# Building a Nanobody Interface on a DUF1416 Domain-Containing Protein

The target is a DUF1416 domain-containing protein from an unclassified *Synechococcus*, a cyanobacterium; the sequence may be one domain of it. The binder is a nanobody, a single antibody domain that makes contact mainly through three loops, CDR1 to CDR3. Numbering runs sequentially along each chain.

Target sequence: MIPMKKILQLSVTHFISTGLHSLWIGGVIVLFNTPLSAQVVQGQVIKGGRPVRGVPTRILTVDGAETVAGPSYTNSMGLYYFSSVRAGKWKLRIDGPDGVRQQEINVKSPATNIPPIDIENR

Starting nanobody: QVQLQESGGGLVQAGGSLRLSCAASGYTVSDYPNGWYRQAPGKEREFVAAIFYFGFTAYADSVKGRFTISRDNAKNTVYLQMNSLKPEDTAVYYCAAESVGPDDKEYWGQGTQVTVSS

Backbone model:
């Protein structure tokens, strides 16, 4: 897994698809790899106050029709992690042992930490 | 290969503070979620704190506001600052590292004793 790195804001020419790159902008060192909007989403799944391992999580479109990220399976700390989600409104799906839960989330730059989700008896 | 070594435990009076350290080798602490767990006699091991990607943190409700997890990337070390300690915090404290996923390998330290006297 590769940690997200901050990309220094720089003027990038529209000529990347035409083969031209600018290396010299105001004395700022620039990474010319400009991926599309790619935000981190992470959070913790708990049950009765305890982290839950092995829970599949997914990012869906708001209407629930399409998976756009995942699955991410929670680790022993209950952590799920998505490295490349476009900013905006999405739906987080959690496939808990006692049933599926979904909630809207708002993904923001550079990273979104979702409050702990307790899957106990809901 | 991967090794986690806890230190900084000991005996402290209630209301006191301790700082636990977890020195890591065989991986880079900033690349992985790191966490602290504790186990009191006769109880199950329980989650205490984690530091996630990009330095985001999570805490058990029982320690929130009193404990702080952090890391020093230059020393490849994770810390747990424990303030306002209570007798209920008495336990063996373990550090752990685990990436995300169902096939993640997890690594644990050997534990350090924290004893809080009333």
């Amino acid at each position: 897994m590769i940690p997200m790195k901050k990309i220094l804001q720089l003027s990038v020419t529209h000529f990347i698809s035409t083969g031209l790159h600018s290396l010299w902008i105001g004395g700022v060192i620039v990474l010319f790899n400009t991926p599309l909007s790619a935000q981190v989403v992470q959070g913790q799944v708990i049950k009765g106050g305890r982290p839950v391992r092995g829970v599949p999580t997914r990012i869906l479109t708001v209407d629930g029709a399409e998976t756009v990220a995942g699955p991410s399976y929670t680790n022993s700390m209950g952590l799920y992690y998505f490295s490349s989600v476009r900013a905006g409104k999405w739906k987080l799906r959690i496939d808990g042992p006692d049933g599926v839960r979904q909630q809207e989330i708002n993904v923001k730059s550079p990273a979104t930490n979702i409050p702990p989700i307790d899957i106990e008896n809901r | 290969q991967v090794q986690l070594q806890e230190s900084g435990g000991g005996l402290v009076q209630a209301g006191g503070s301790l700082r636990l350290s977890c020195a890591a080798s065989g991986y880079t602490v900033s690349d992985y979620p790191n966490g602290w767990y504790r186990q009191a006699p006769g109880k199950e091991r329980e989650f205490v704190a984690a530091i996630f990607y990009f330095g985001f943190t999570a805490y058990a409700d029982s320690v929130k506001g009193r404990f702080t997890i952090s890391r020093d990337n230059a020393k490849n070390t994770v810390y747990l600052q424990m303030n306002s300690l209570k007798p209920e915090d008495t336990a063996v404290y373990y550090c752990a590292a685990e990436s995300v996923g169902p096939d993640d390998k997890e690594y644990w330290g050997q534990g350090t004793q924290v004893t809080v006297s009333s």

The site was mostly strand surface. The target's Met77, Leu79 and Tyr81 offered greasy and aromatic contacts, Gln42, Gln44, Asn75 and Ser76 were polar, and Arg50 and Arg53 carried positive charge. In the starting model, CDR2 supplied a run of aromatic residues, while Glu98 and Glu106 in CDR3 formed salt bridges with Arg53.

Both the structures and the direction of every binding change were computed, and no measurement has confirmed them. Each variant was built on the current lead, and replaced it only if predicted to bind better.

## CDR2 aromatics and their loop neighbours

The first variant combined Phe52 to Tyr in CDR2 with Glu106 to Leu in CDR3. Phe52 had touched the target's Gln44 and Leu79; Glu106 had paired with Arg53. With both mutations, the complex was predicted to be far less stable than the current lead. Tyr52 kept Leu79 but lost Gln44, Leu106 made only slight contact with Ser76 and Met77, and the binder shifted. Glu98 lost its salt bridge too. Leucine has no charge to offer Arg53, a likely part of the problem, though the two mutations were not separated.

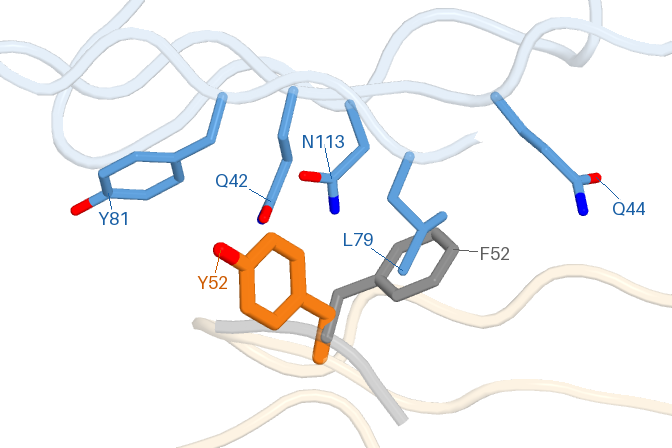
Phe52 to Tyr near the target's Gln44 and Leu79, with the old side chain in gray, the new one in orange and target residues in blue. In every panel, a dashed line is a polar contact in that particular model; the text goes by what most predictions agree on, which may be fewer bonds.

Next came Phe54 to Met with Phe56 to Leu. Phe54 had lain against the target's Met4 and Val40, and Phe56 against Gln42 and Asn113. The predicted effect on binding was strongly negative. The model did not place the variant reliably, so its new contacts cannot be read. Losing two aromatic rings at once may have cost contact surface.

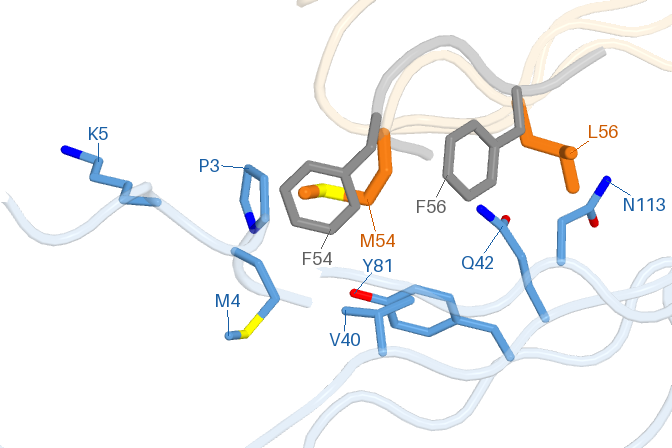
Phe54 to Met and Phe56 to Leu, laid onto the earlier design's pose near the target's Met4, Val40, Gln42 and Asn113.

Asn34 to Tyr was then paired with Phe56 to Thr. Asn34, in CDR1, had made only a glancing contact with the target's Met77, while Phe56 still covered Gln42 and Asn113. Due to these mutations, the interaction was computed to be severely undermined. No dependable pose emerged. Threonine is much smaller than phenylalanine and tyrosine much larger than asparagine, so either change could have contributed.

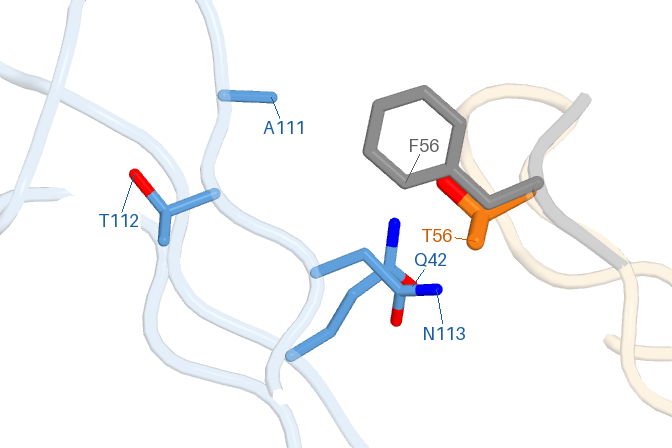
Phe56 to Thr, laid onto the earlier design's pose near the target's Gln42 and Asn113.

The following variant carried Gly35 to Tyr and Phe52 to Tyr. Gly35, in CDR1, had only brushed the target's Met77; Phe52 had its contacts with Gln44 and Leu79. The predicted binding call was greatly weakened relative to the current lead. The placement was again uncertain. A bulky ring replacing glycine, which has no side chain, may have crowded the interface, but Tyr52 could also have mattered.

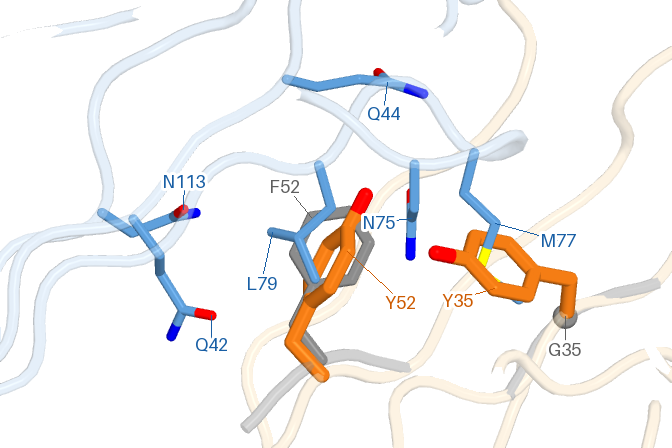
Gly35 to Tyr and Phe52 to Tyr, laid onto the earlier design's pose near the target's Gln44, Met77 and Leu79.

Tyr53 to Pro was combined with Gly101 to Asp. Through its backbone, Tyr53 had hydrogen-bonded to the target's Gln42, and its side chain had rested on Leu79 and Tyr81. Gly101, in CDR3, had no steady contact. Once both mutations were introduced, the interaction was expected to weaken greatly. The variant could not be positioned with confidence. Proline restricts the backbone and lacks tyrosine's aromatic ring, which plausibly hurt, although Asp101 was not tested separately.

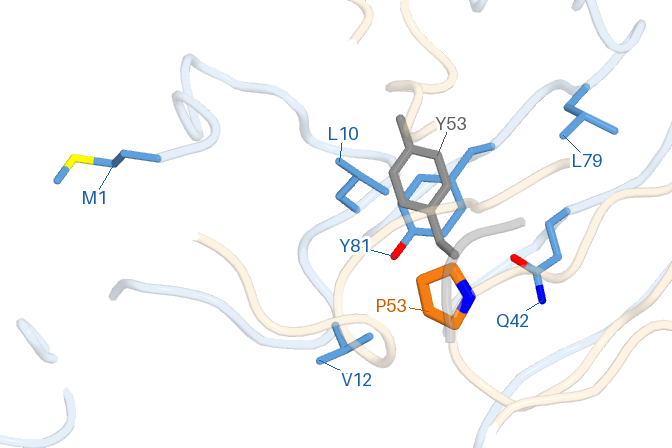
Tyr53 to Pro near the target's Gln42, Leu79 and Tyr81.

## The region around Met77

Gly35 to Leu was made alone, at the position that had only grazed the target's Met77. Assuming this mutation, the complex was predicted to be far less stable. Its pose was unreliable. With no partner mutation to share the blame, the added bulk at position 35 is the likely cause.

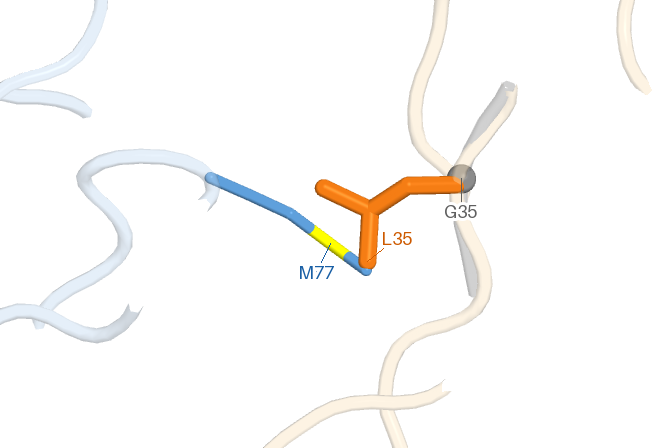
Gly35 to Leu, laid onto the earlier design's pose near the target's Met77.

Ala96 to Met, at the start of CDR3, was also a single mutation. Ala96 had made slight contact with the target's Met77. The predicted effect on binding was positive, and this variant became the current lead. Met96 now sat firmly against Met77, and Phe56 gained Gly43. In exchange, Pro33 lost Met77 and Glu98 lost its backbone hydrogen bond to Asn75. The longer hydrophobic side chain probably covered Met77 better.

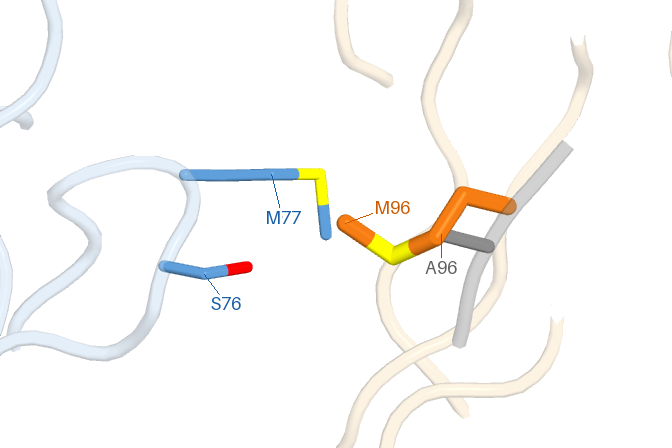
Ala96 to Met near the target's Ser76 and Met77.

On this new lead, Gly35 to Ile was joined with Phe52 to Ser. Gly35 still only skimmed the target's Met77, while Phe52 now covered both Met77 and Leu79. Due to the pair, the interaction was computed to be severely undermined. The model gave no trustworthy placement. Serine is small and polar where phenylalanine had met hydrophobic residues, and isoleucine adds bulk at 35; both may have hurt.

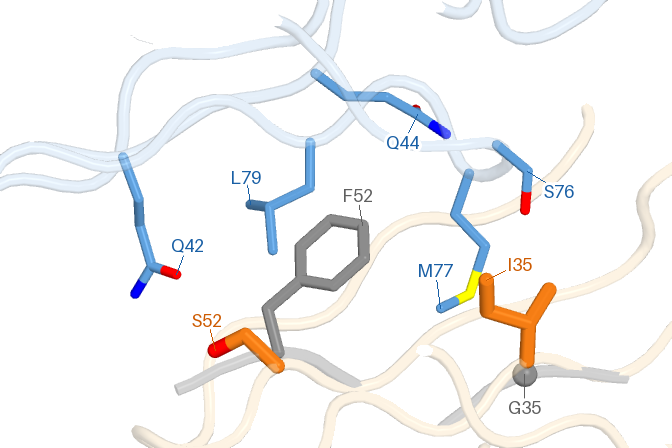
Gly35 to Ile and Phe52 to Ser, laid onto the earlier design's pose near the target's Met77 and Leu79.

Pro33 to Gly came with Tyr53 to Gln. Pro33, in CDR1, had touched the target's Leu79; Tyr53 had its backbone bond to Gln42 and its contacts with Leu79 and Tyr81. The predicted binding call was essentially unchanged relative to the current lead, which stayed in place. Gln53 kept the backbone bond and contacted Tyr81, adding a side-chain hydrogen bond to it. Gly33 retained only a slight touch on Met77. Phe52 moved from Met77 and Leu79 to Tyr81, while Phe54 gained Pro110 and a backbone bond to Asn113. These gains may have offset the losses.

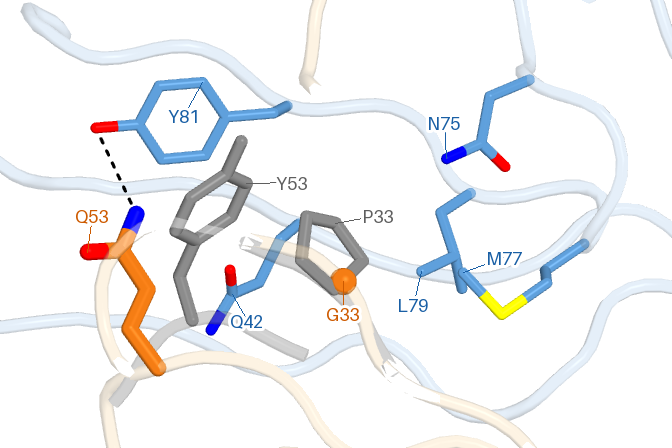
Pro33 to Gly and Tyr53 to Gln near the target's Gln42, Met77, Leu79 and Tyr81.

Gly35 to Phe followed, alone, again beside the target's Met77. Once it was introduced, the interaction was expected to weaken greatly. The pose could not be trusted. As with leucine, a large side chain probably did not fit here.

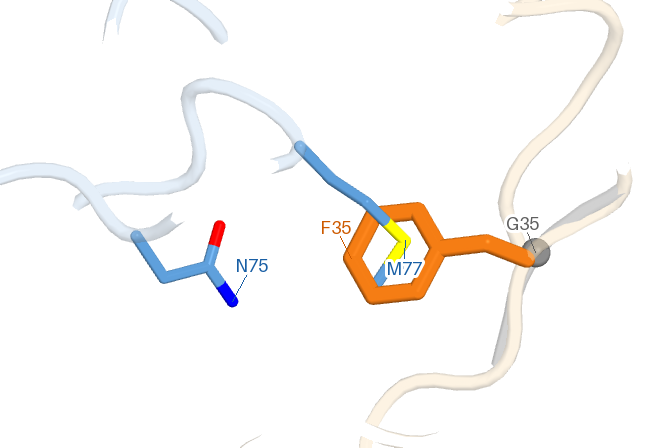
Gly35 to Phe, laid onto the earlier design's pose near the target's Asn75 and Met77.

## The CDR2 edge and nearby loop positions

Phe56 to Leu was paired with Ala58 to Leu. Phe56 had covered the target's Gln42, Gly43 and Asn113; Ala58 had only approached Gln44. With both, the complex was predicted to be about as stable as before, and the lead was kept. Leu56 held Gln42 and Asn113, while Leu58 reached Gln44 and Pro116. The binder also shifted: Phe52 exchanged Met77 for Gln42 and Tyr81, Phe54 gained Pro110, and Tyr53 lost Leu79. Added contact at 58 may have balanced what was lost elsewhere.

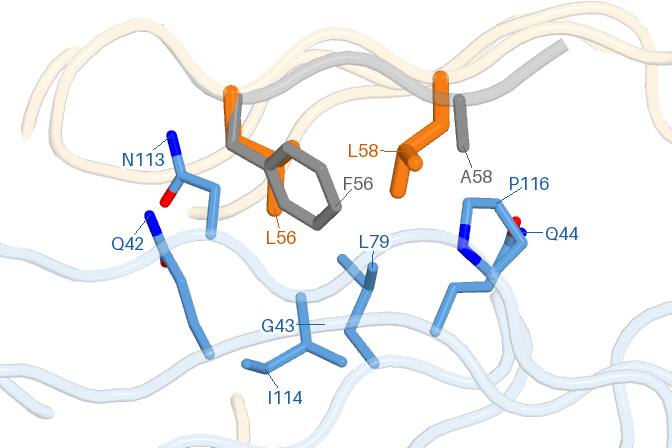
Phe56 to Leu and Ala58 to Leu near the target's Gln42, Gln44, Asn113 and Pro116.

Pro33 to Thr was a single mutation at the residue touching the target's Leu79. Its predicted effect on binding was strongly negative. Yet Thr33 touched both Met77 and Leu79 and hydrogen-bonded to Asn75, and Ala58 gained Gln44; the only listed loss was Tyr53's contact with Leu79. These contacts do not explain so large a drop.

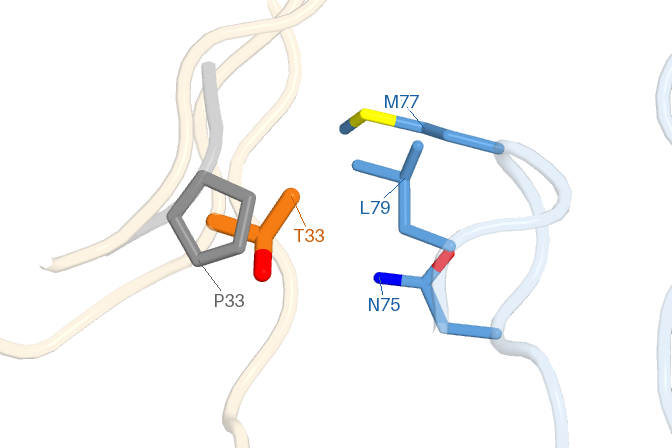
Pro33 to Thr near the target's Asn75, Met77 and Leu79.

Ser99 to Tyr, in CDR3, changed a residue with a weak contact to the target's Asn75. Due to this mutation, the interaction was predicted to be undermined, though less drastically. Tyr99 met Asn75 just as weakly, so the contacts leave the result unexplained.

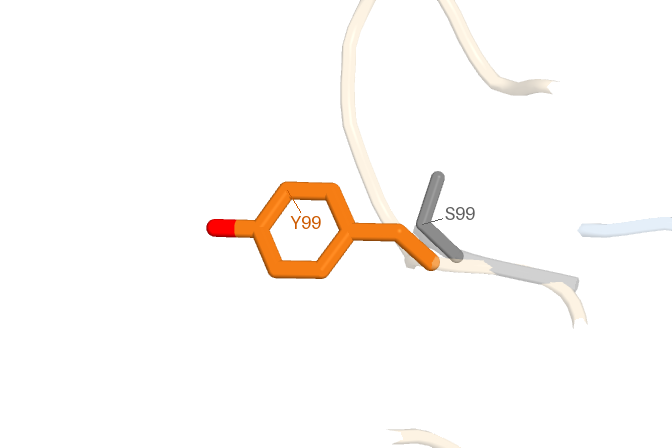
Ser99 to Tyr, with no target residue close enough to be drawn.

Gly35 to Ser arrived with Phe56 to Val. Gly35 remained a marginal neighbour of the target's Met77, and Phe56 covered Gln42, Gly43 and Asn113. The predicted binding call was greatly weakened relative to the current lead. No clear pose was available. Valine is smaller than phenylalanine, so lost coverage is possible, but the role of Ser35 remains open.

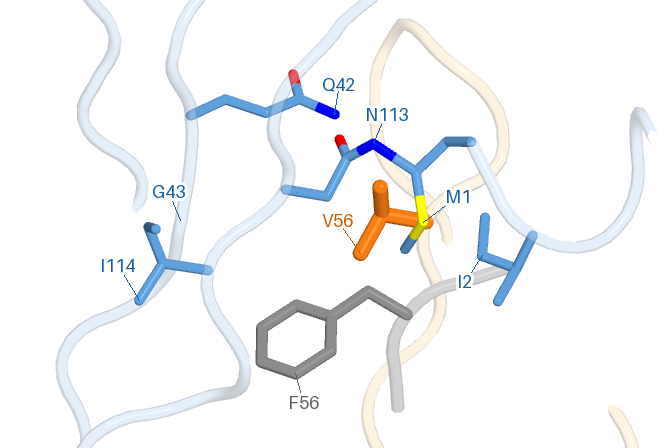
Phe56 to Val near the target's Gln42, Gly43 and Asn113.

## The polar patch and the end of CDR2

Tyr32 to Leu was combined with Glu98 to Asp. Tyr32, in CDR1, had no steady contact. Glu98 touched the target's Asn75 and Ser76, and its side chain hydrogen-bonded to Ser76, including its backbone. Once both mutations were introduced, the interaction was expected to strengthen, and this variant became the current lead. Asp98 kept the Ser76 bonds and added a salt bridge with Arg53 and a backbone bond to Asn75; Ser99 gained a backbone bond to Asn75 as well. Aspartate keeps the negative charge on a shorter side chain, which may suit this patch. Leu32 still touched nothing steadily, and its share is unknown.

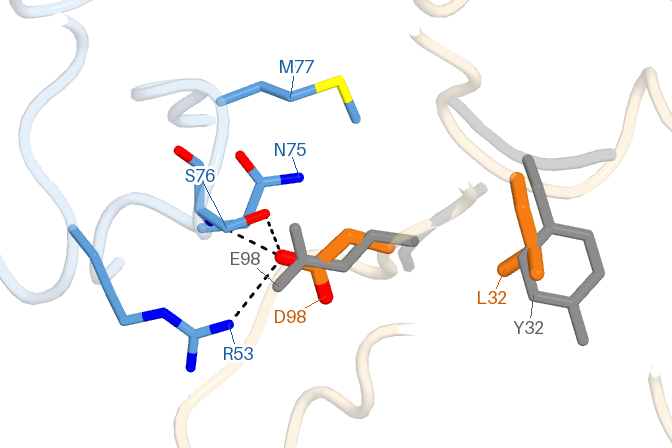
Tyr32 to Leu and Glu98 to Asp near the target's Arg53, Asn75 and Ser76.

Phe52 to Asp was joined with Glu106 to Asn. Phe52 had covered the target's Met77 and Leu79; Glu106 had touched Ser76 and formed a salt bridge with Arg53. Assuming both mutations, the complex was predicted to be far less stable. The placement was not dependable. The pair put a charge where a hydrophobic ring had been and removed one opposite Arg53, both plausible penalties.

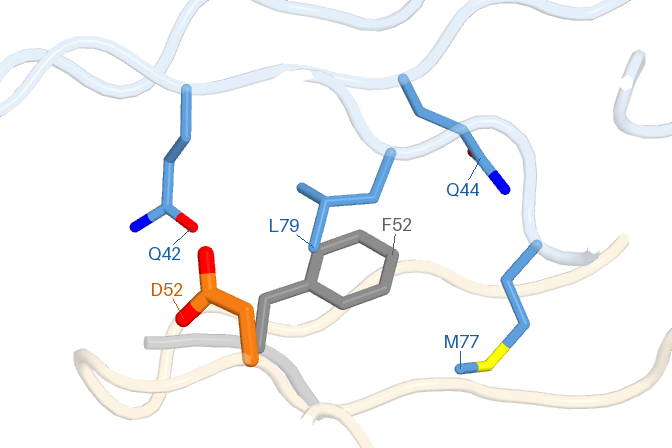
Phe52 to Asp, laid onto the earlier design's pose near the target's Met77 and Leu79.

Phe56 to Asn came with Ser99 to Thr. Phe56 had its contacts with the target's Gln42, Gly43 and Asn113, and Ser99 its backbone bond to Asn75. The predicted effect on binding was strongly negative. Asn56 kept only Asn113. Thr99 preserved its backbone bond, but Asp98 lost its own to Asn75. The smaller, polar Asn56 probably covered less of the surface, though the pair was not separated.

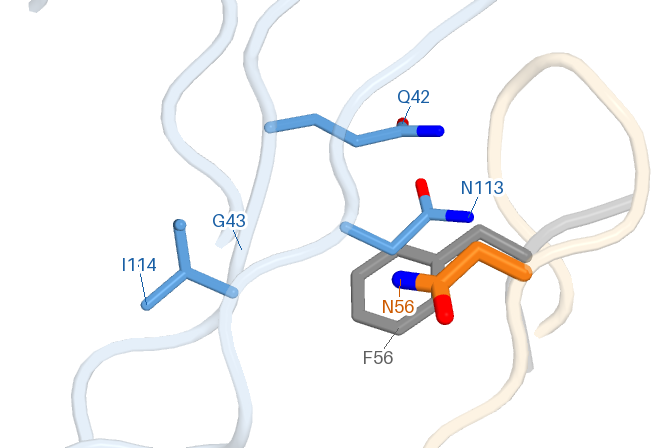
Phe56 to Asn near the target's Gln42, Gly43 and Asn113.

Ala58 to Val was also combined with Ser99 to Thr. Ala58 had barely met the target's Gln44, and Ser99 had its backbone bond to Asn75. Due to this pair, the interaction was predicted to be reinforced, and the variant became the current lead. Val58 reached Gln44 and Pro116, and Thr99 kept its backbone bond. Pro102 gained Tyr73, while Asp104 gained Asn75 and a side-chain bond to the backbone of Ser76. Asp98 lost its backbone bond to Asn75, and Val100 lost Leu79. Valine's larger hydrophobic surface may have helped, but Thr99 could have contributed.

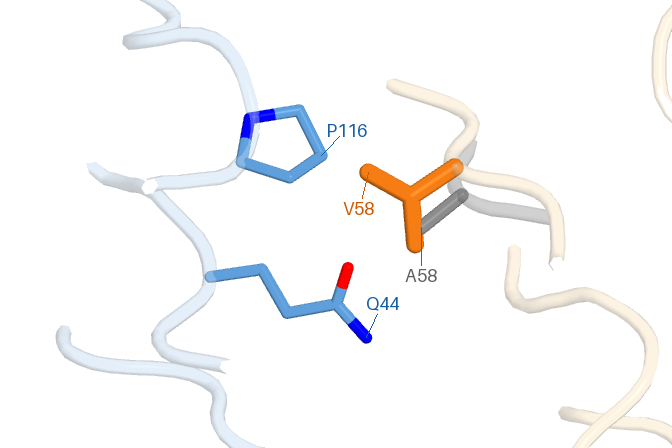
Ala58 to Val near the target's Gln44 and Pro116.

This last lead was the best design overall, predicted to bind far better than the start. It carried Leu32, Val58, Met96, Asp98 and Thr99.

Best design: QVQLQESGGGLVQAGGSLRLSCAASGYTVSDLPNGWYRQAPGKEREFVAAIFYFGFTVYADSVKGRFTISRDNAKNTVYLQMNSLKPEDTAVYYCMADTVGPDDKEYWGQGTQVTVSS

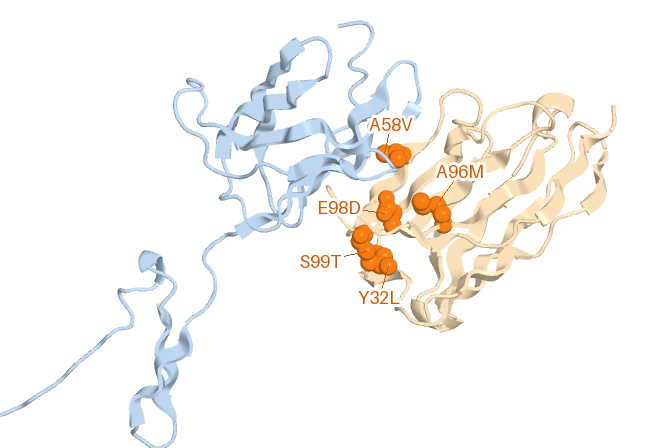
The whole final complex, with the target in pale blue, the binder in pale orange and the side chains that differ from the start as orange spheres.

## What this target wants from a binder

The predictions favored hydrophobic cover over the target's Met77 and Leu79. Met96 gave the clearest lesson, since it improved the design alone. Phe52 served the same area, and every variant that replaced it, with Tyr, Ser or Asp, fell sharply, though always alongside another mutation.

At position 35, the predictions favored glycine. Leucine and phenylalanine each failed alone, so bulk is best avoided there; serine was tested only in a pair. Position 33 was harder to read: threonine alone was strongly unfavorable, while glycine was tolerated beside Gln53.

Along the CDR2 edge, Phe56 was a sound choice. Thr, Val and Asn appeared only in variants that fell sharply, while leucine was tolerated beside Leu58 but not beside Met54. A medium hydrophobic residue at 58 could reach Gln44 and Pro116. At 53, the backbone bond to Gln42 seemed worth keeping: glutamine preserved it in a neutral pair, while proline appeared in a poor one.

Arg53 called for negative charge. In the final model, Asp104 and Glu106 paired with it, while Asp98 bonded to Ser76. Both variants that neutralized Glu106 were predicted to be much worse, though each also altered Phe52. At 99, a small residue looked safer than tyrosine.